# Substitutions in a minibinder against an AA10 polysaccharide monooxygenase

The target is the chitin-binding type-4 domain of AA10 family lytic polysaccharide monooxygenase C from Mycosarcoma maydis.

Target sequence: HGYVTFPASRAYMCKQGQAKNCGEIQYEPQSVEAPKGLPFARKGDGQLCSAGLGQFSQLDRQGPSAWPTTKASGVHSFSWTFTAQHATTDFKYFITKANWDSSKTSGLSASDLESDPFLTVSMNGKAPPRTMNHDLSKAMPSRSGYHVVYAVWTVDNTANAFYQCLDL

Starting binder, 77 residues: GLKTPEEFLEILARLAQEGKLDEMRATFEEMRHLKPMNQMKVIGLAIDWIFENMPDQPAYNAAYDVLQGGKEAARAQ

The predicted pose of the binder on its target:
Amino acid sequence: HGYVTFPASRAYMCKQGQAKNCGEIQYEPQSVEAPKGLPFARKGDGQLCSAGLGQFSQLDRQGPSAWPTTKASGVHSFSWTFTAQHATTDFKYFITKANWDSSKTSGLSASDLESDPFLTVSMNGKAPPRTMNHDLSKAMPSRSGYHVVYAVWTVDNTANAFYQCLDL
Amino acid sequence: GLKTPEEFLEILARLAQEGKLDEMRATFEEMRHLKPMNQMKVIGLAIDWIFENMPDQPAYNAAYDVLQGGKEAARAQ
């Protein structure tokens, strides 16, 4: 169990009160856990930010003013908090296509994202510490306007991964 | 009696620090008079507390597993 604290994920914005109408995720930002395969599995497509979990459907709210954003120019690393430190295959980071429809109101879907992650951090079955940073300064694609980063924490010893949406 | 969410948080934090896991589980039964969202709030705040205040990893892990079970039970209501 874990979540991204910087840039603030949707789940973390809910916990901190930066976003409203969040439901239960505000009390458990670490709990966006679903079967491996997102962002490109059919189950959960169009609901990537909740990972298809109905109890967290508020995370799928989409639109140009739906979520506070973090200025991309100030993002040099991603910070995680782990409430349960699982044996980990890797972390993958995907970004929306340069020409994605940033005004869409339907939930984030696979077709909005680049097909390849811009960064993979391999852990080779090791568990992360309670907090961890990943340096993104050399890997982040140049983008203008509103974009979403999809962070995937893949657990080594289960069928599940953890998913986070970051609005930049 | 009918304890507040704040009183339950204080109880869970103390019991987690003392390693009294069965008493933590019993506390979840007492919390059932709260609305499910308030049960989730108390448990979430208790997870925050043990994360910040329980540096011994085995003790933290044991308390976390109990709190996770309480969260699953609250969601099932």

The site on the target includes His1, a stretch carrying Glu24, Tyr27 and Glu28, and a patch around Thr83 and Arg130. The binder meets it mainly with helices 3 and 4. All structures and binding changes here come from computation, with no laboratory measurement.

## Phenylalanine in place of Met40, histidine in place of Tyr64

Met40, on binder helix 3, only grazes target Glu24, Tyr27 and Glu28. Tyr64, on helix 4, hydrogen-bonds to target Thr83 and rests against it and Ala84. The pair of substitutions is predicted to strengthen binding, and this variant becomes the working design.

Phe40 lies against target Glu24 and Tyr27, while His64 keeps the Thr83 bond and reaches target His1. Binder Gln68 gains hydrogen bonds to target Gln30 and Ser31. Closer packing may explain the gain, though neither substitution is tested alone.

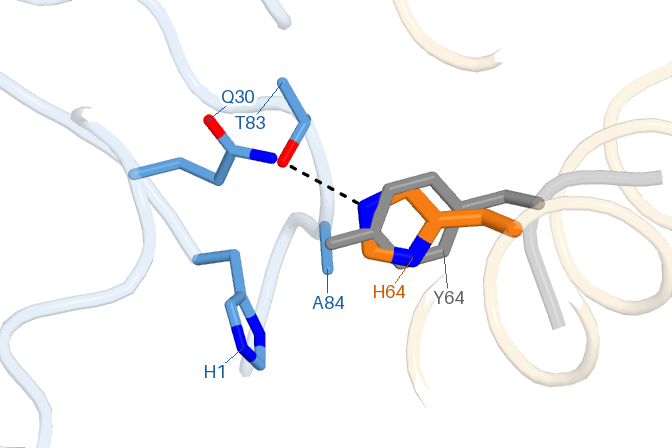
Histidine (orange) in place of binder Tyr64 (gray), with target His1, Gln30, Thr83 and Ala84 (blue). Here and below, any dashes link polar atoms that lie close in one sampled model; the discussion ignores those that don't recur across predictions.

## Aspartate in place of Asn61

Binder Asn61, on helix 4, has no stable contact with the target. The substitution is predicted to be neutral and is not kept. Aspartate also finds no partner, which probably leaves its charge with little effect.

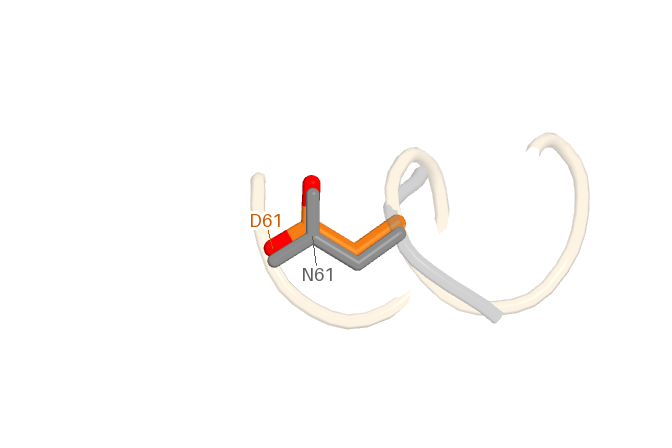
Aspartate in place of binder Asn61, with no target residue near enough to show.

## Methionine in place of Gln68, arginine in place of Lys71

On helix 4, Gln68 hydrogen-bonds to target His1, Gln30 and Ser31. Lys71 forms a salt bridge with target Glu28 and bonds to the Tyr27 backbone. Predicted affinity holds level, so the working design stands.

Arginine reproduces the lysine contacts, whereas methionine simply leans on target His1. The glutamine's hydrogen bonds appear dispensable.

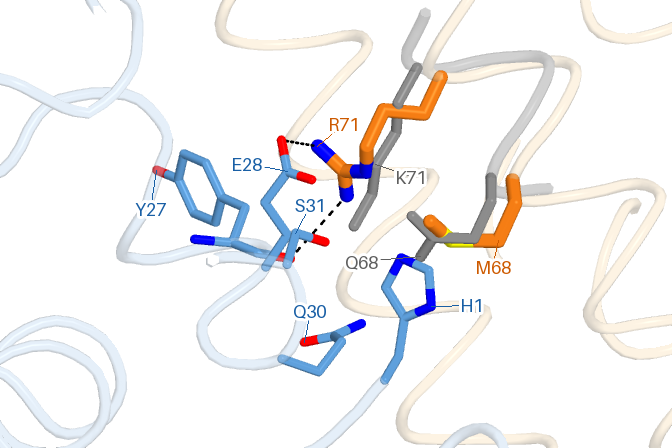
Methionine and arginine in place of binder Gln68 and Lys71, with target His1, Tyr27, Glu28, Gln30 and Ser31.

## Serine in place of Gln68

This shortens the binder side chain that bonds to target His1, Gln30 and Ser31. The variant matches the working design in silico and is set aside. Serine makes no lasting contact, again suggesting that position 68 contributes little.

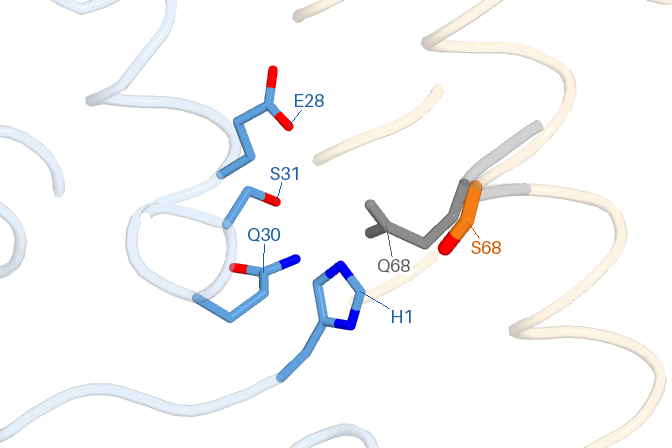
Serine in place of binder Gln68, with target His1, Glu28, Gln30 and Ser31.

## Arginine in place of Met37, tyrosine in place of His64, isoleucine in place of Lys71

Met37, on helix 3, covers target Gly23, Glu24 and Tyr27. His64 touches target His1 and Thr83, and Lys71 pairs with target Glu28. The combination is predicted to be neutral and is dropped.

Arg37 touches only target Tyr27, Tyr64 adds target Ala84, and Ile71 meets Glu28 without a salt bridge. Gains and losses may cancel, or each may be small.

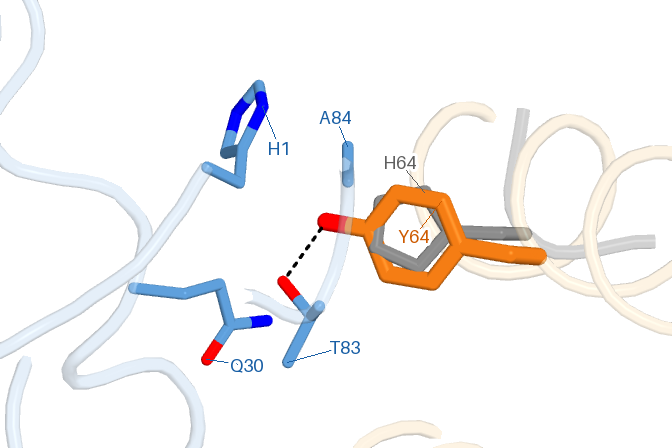
Tyrosine in place of binder His64, with target His1, Gln30, Thr83 and Ala84.

## Phenylalanine in place of His64, methionine in place of Gln68

Both outgoing residues hydrogen-bond to the target, His64 to Thr83 and Gln68 to His1, Gln30 and Ser31. Predicted affinity hardly moves, and neither substitution is kept.

Phe64 sits against target His1, Thr83 and Ala84, while Met68 makes only glancing contact. Packing seems able to stand in for the hydrogen bond at position 64.

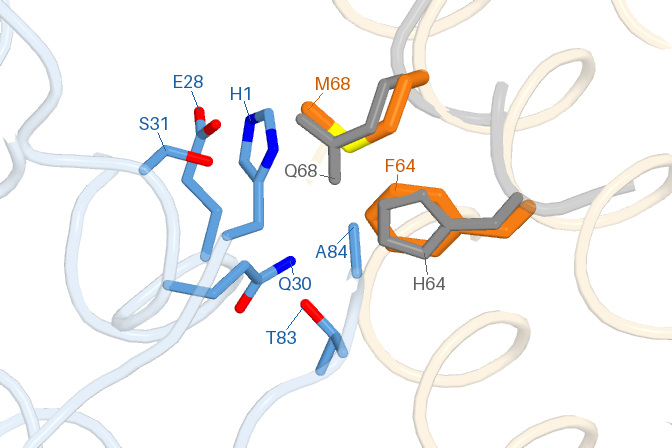
Phenylalanine and methionine in place of binder His64 and Gln68, with target His1, Gln30, Ser31, Thr83 and Ala84.

## Asparagine in place of Tyr60

Tyr60, on helix 4, lies against target Thr83 and hydrogen-bonds to its backbone. The substitution is predicted to weaken binding, so tyrosine stays.

Asparagine scarcely reaches target Thr83 or Arg130, and binder Phe51 also loses contact with Thr83. A short polar side chain probably cannot fill the space the ring occupies.

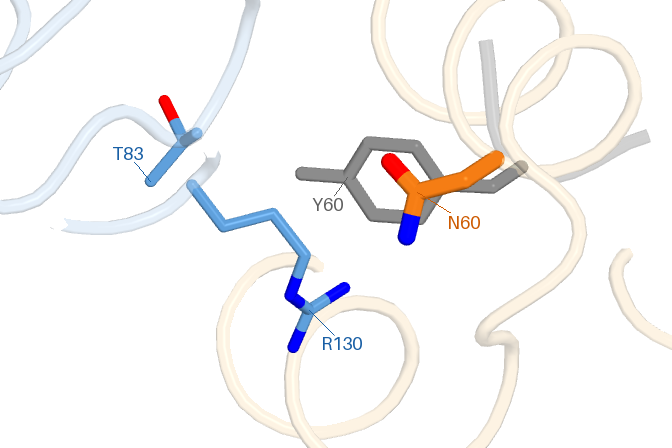
Asparagine in place of binder Tyr60, with target Thr83 and Arg130.

## Histidine in place of Met37, tryptophan in place of Lys41, tyrosine in place of Asp48

Along helix 3, Met37 and Lys41 both contact target Tyr27, and Asp48 forms a salt bridge with target Lys15. Predicted affinity falls sharply, and the variant is discarded.

Its placement on the target is too uncertain for contacts to be read. Crowding near Tyr27 and loss of the charge pair are plausible causes that cannot be separated.

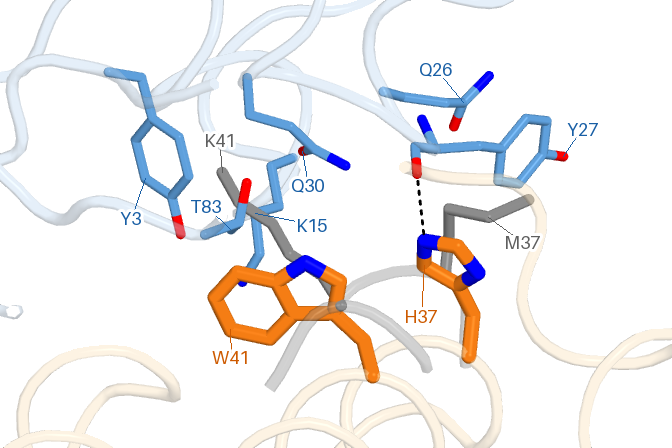
Histidine and tryptophan in place of binder Met37 and Lys41, with the old binder overlaid on the new pose near target Lys15, Gln26 and Tyr27.

## Tyrosine in place of Gln57, leucine in place of His64, tyrosine in place of Lys71

On helix 4, Gln57 bonds to target Gln85, His64 to target Thr83, and Lys71 to target Tyr27 and Glu28. The variant is expected to bind about as well as the working design and is not adopted.

Tyr57 rests on target Arg130, Leu64 on Thr83, and Tyr71 on Tyr27 and Glu28. Binder Tyr60 leaves Thr83 and bonds to Arg130, so new contacts may merely offset lost ones.

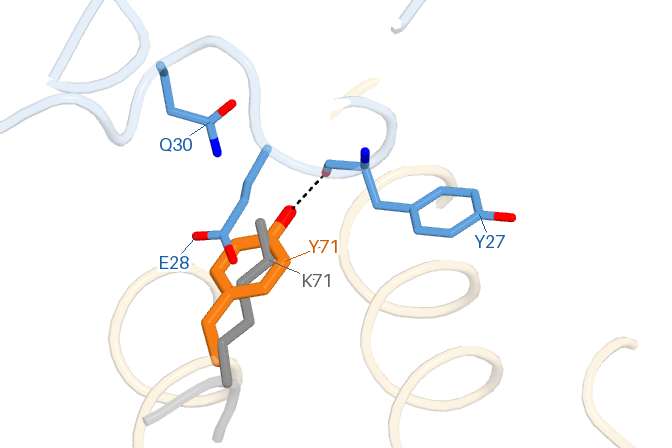
Tyrosine in place of binder Lys71, with target Tyr27, Glu28 and Gln30.

## Glutamine in place of Pro5, threonine in place of Pro55, phenylalanine in place of His64

Binder Pro5, in helix 1, and Pro55, in a loop, lack stable target contacts, while His64 touches target His1 and Thr83. Together the substitutions are predicted to be neutral, and none carries forward.

Neither proline replacement engages the target. Phe64 again covers target His1, Thr83 and Ala84, consistent with a tolerant position.

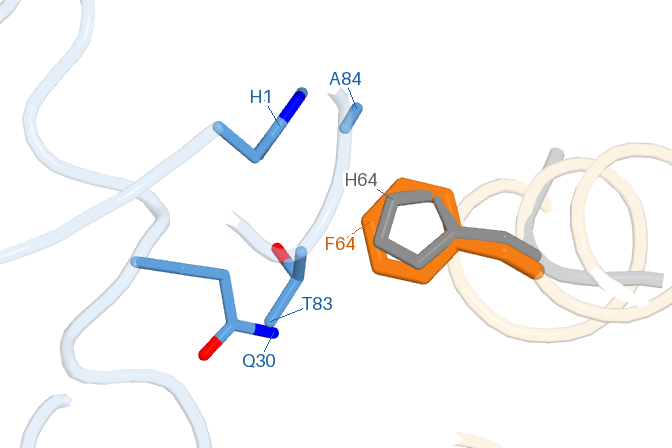
Phenylalanine in place of binder His64, with target His1, Gln30, Thr83 and Ala84.

## Leucine in place of Lys41, methionine in place of Gly44, glutamine in place of Tyr60

Lys41 rests on target Tyr27, which Gly44, a turn along helix 3, just brushes. Tyr60 holds target Thr83. This variant underperforms heavily in silico and is rejected.

No reliable bound arrangement emerges. Losing the ring at position 60 probably hurts, as with asparagine, and methionine may crowd target Tyr27, but the individual effects are unknown.

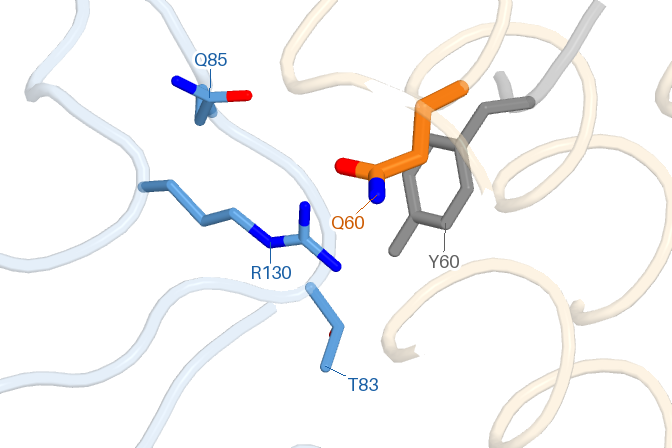
Glutamine in place of binder Tyr60, with target Thr83, Gln85 and Arg130.

## Glutamate in place of Pro5, methionine in place of Phe40, isoleucine in place of Lys71

Binder Pro5 has no regular target partner, Phe40 contacts target Glu24 and Tyr27, and Lys71 bonds to target Tyr27 and Glu28. The set is predicted to be beneficial, and all three enter the working design.

The restored Met40 covers the same residues as phenylalanine, Ile71 lies against target Glu28, and Glu5 stays out of the interface. These contacts do not readily explain the gain, and Ile71 also appears in an earlier neutral combination.

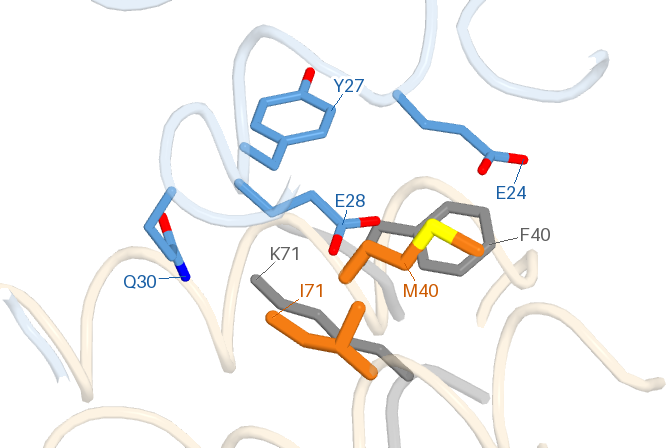
Methionine and isoleucine in place of binder Phe40 and Lys71, with target Glu24, Tyr27, Glu28 and Gln30.

## Phenylalanine in place of Tyr60

Tyr60 now contacts target Thr83 and Arg130 and bonds to the Thr83 backbone. Removing its hydroxyl leaves predicted affinity about the same, and tyrosine is retained.

Phenylalanine loses the bond but preserves both packing contacts. Taken with the asparagine result, this suggests that the ring is the important part.

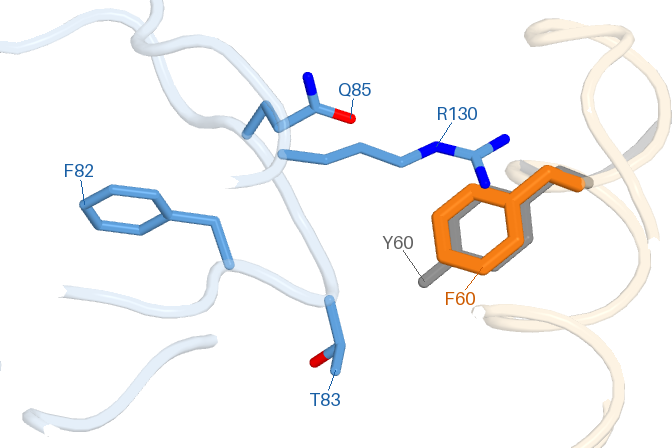
Phenylalanine in place of binder Tyr60, with target Phe82, Thr83, Gln85 and Arg130.

## Histidine in place of Arg75

Arg75, late in helix 4, forms salt bridges with target Glu24 and Glu28 and touches Gln55. The variant is expected to be a slightly weaker binder and is not kept.

Histidine hydrogen-bonds to target Glu24 and still touches Gln55, but the salt bridges disappear. A shorter, mostly uncharged side chain likely suits this acidic patch less well.

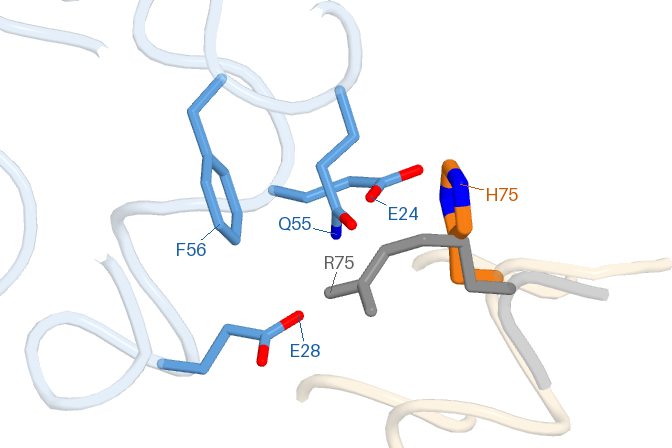
Histidine in place of binder Arg75, with target Glu24, Glu28, Gln55 and Phe56.

## Asparagine in place of His64

His64 lies against target His1 and Thr83, bonding to the latter. The substitution is predicted to be neutral, so histidine remains. Asparagine gives up the packing and bonds to the Thr83 backbone, implying that a ring is optional here.

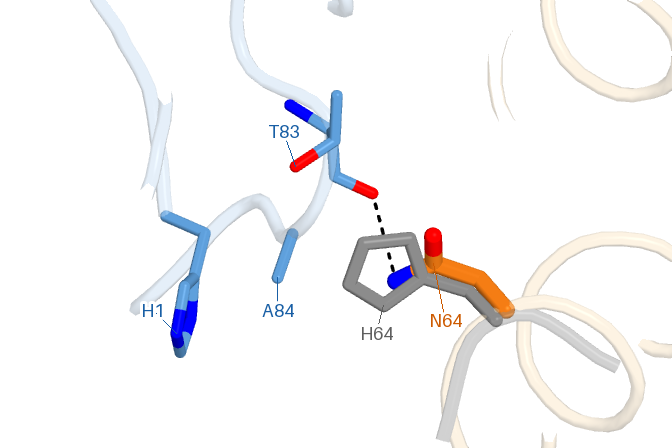
Asparagine in place of binder His64, with target His1, Thr83 and Ala84.

## Histidine in place of Gln68

Gln68 now touches target His1 and bonds to Gln30 and Ser31. In silico the variant ties with the working design, which stays. Histidine contacts target His1 and Gln30 but loses the Ser31 bond, an exchange this position apparently tolerates.

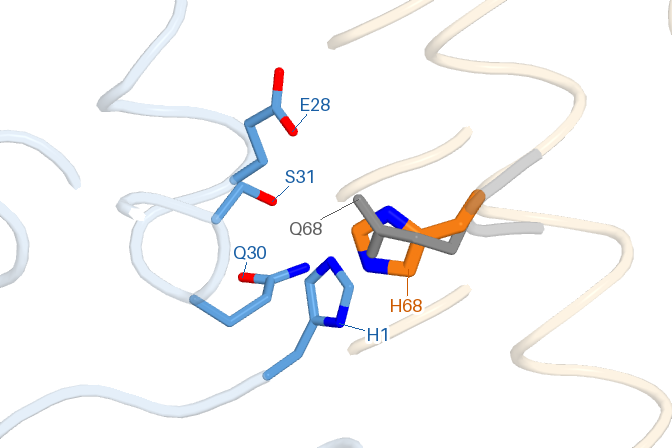
Histidine in place of binder Gln68, with target His1, Glu28, Gln30 and Ser31.

## Phenylalanine in place of Ile71

Binder Ile71 contacts only Glu28 on the target. With phenylalanine, predicted affinity rises slightly, and the substitution is kept.

The ring spans target Tyr27 and Glu28, and binder Gln68 regains its bond to target His1. Broader packing may supply the small gain. Tyrosine reaches the same residues in an earlier neutral variant, where other substitutions could mask a benefit.

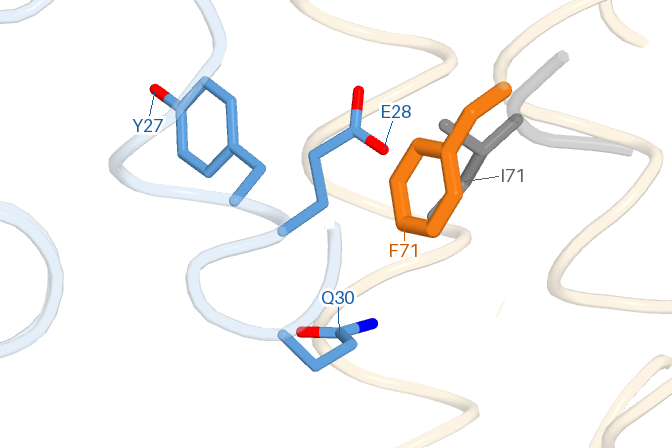
Phenylalanine in place of binder Ile71, with target Tyr27, Glu28 and Gln30.

## The resulting design

The Phe71 variant is the best overall and is expected to be a much stronger binder than the starting design. It carries glutamate in place of Pro5, histidine in place of Tyr64 and phenylalanine in place of Lys71, and its interface is modelled with confidence.

Final sequence: GLKTEEEFLEILARLAQEGKLDEMRATFEEMRHLKPMNQMKVIGLAIDWIFENMPDQPAYNAAHDVLQGGFEAARAQ

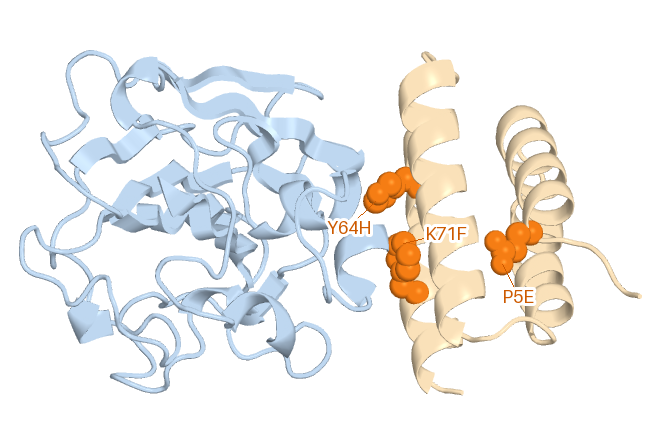
The final complex, with the target pale blue, the binder pale orange and side chains that differ from the start as orange spheres.

## What the predictions favor

The clearest preference is for an aromatic ring at binder position 60, against target Thr83 and Arg130, with the hydroxyl optional. Smaller preferences are for arginine over histidine at 75, facing target Glu24 and Glu28, and phenylalanine over isoleucine at 71, across target Tyr27 and Glu28. Position 71 does not appear to need a positive charge.

On helix 3, the favored designs keep Met37, Lys41 and methionine or phenylalanine at 40 around target Tyr27, with the small Gly44 nearby and Asp48 paired with target Lys15. Binder Ile47, Phe51 and Met54 also contact the target, around Thr83 and Arg130, but are never varied. Positions 64 and 68 accept both polar and nonpolar side chains.

The predictions argue against a short polar residue at 60. They also counsel caution with added bulk on the contact face of helix 3, although that evidence comes only from combined substitutions.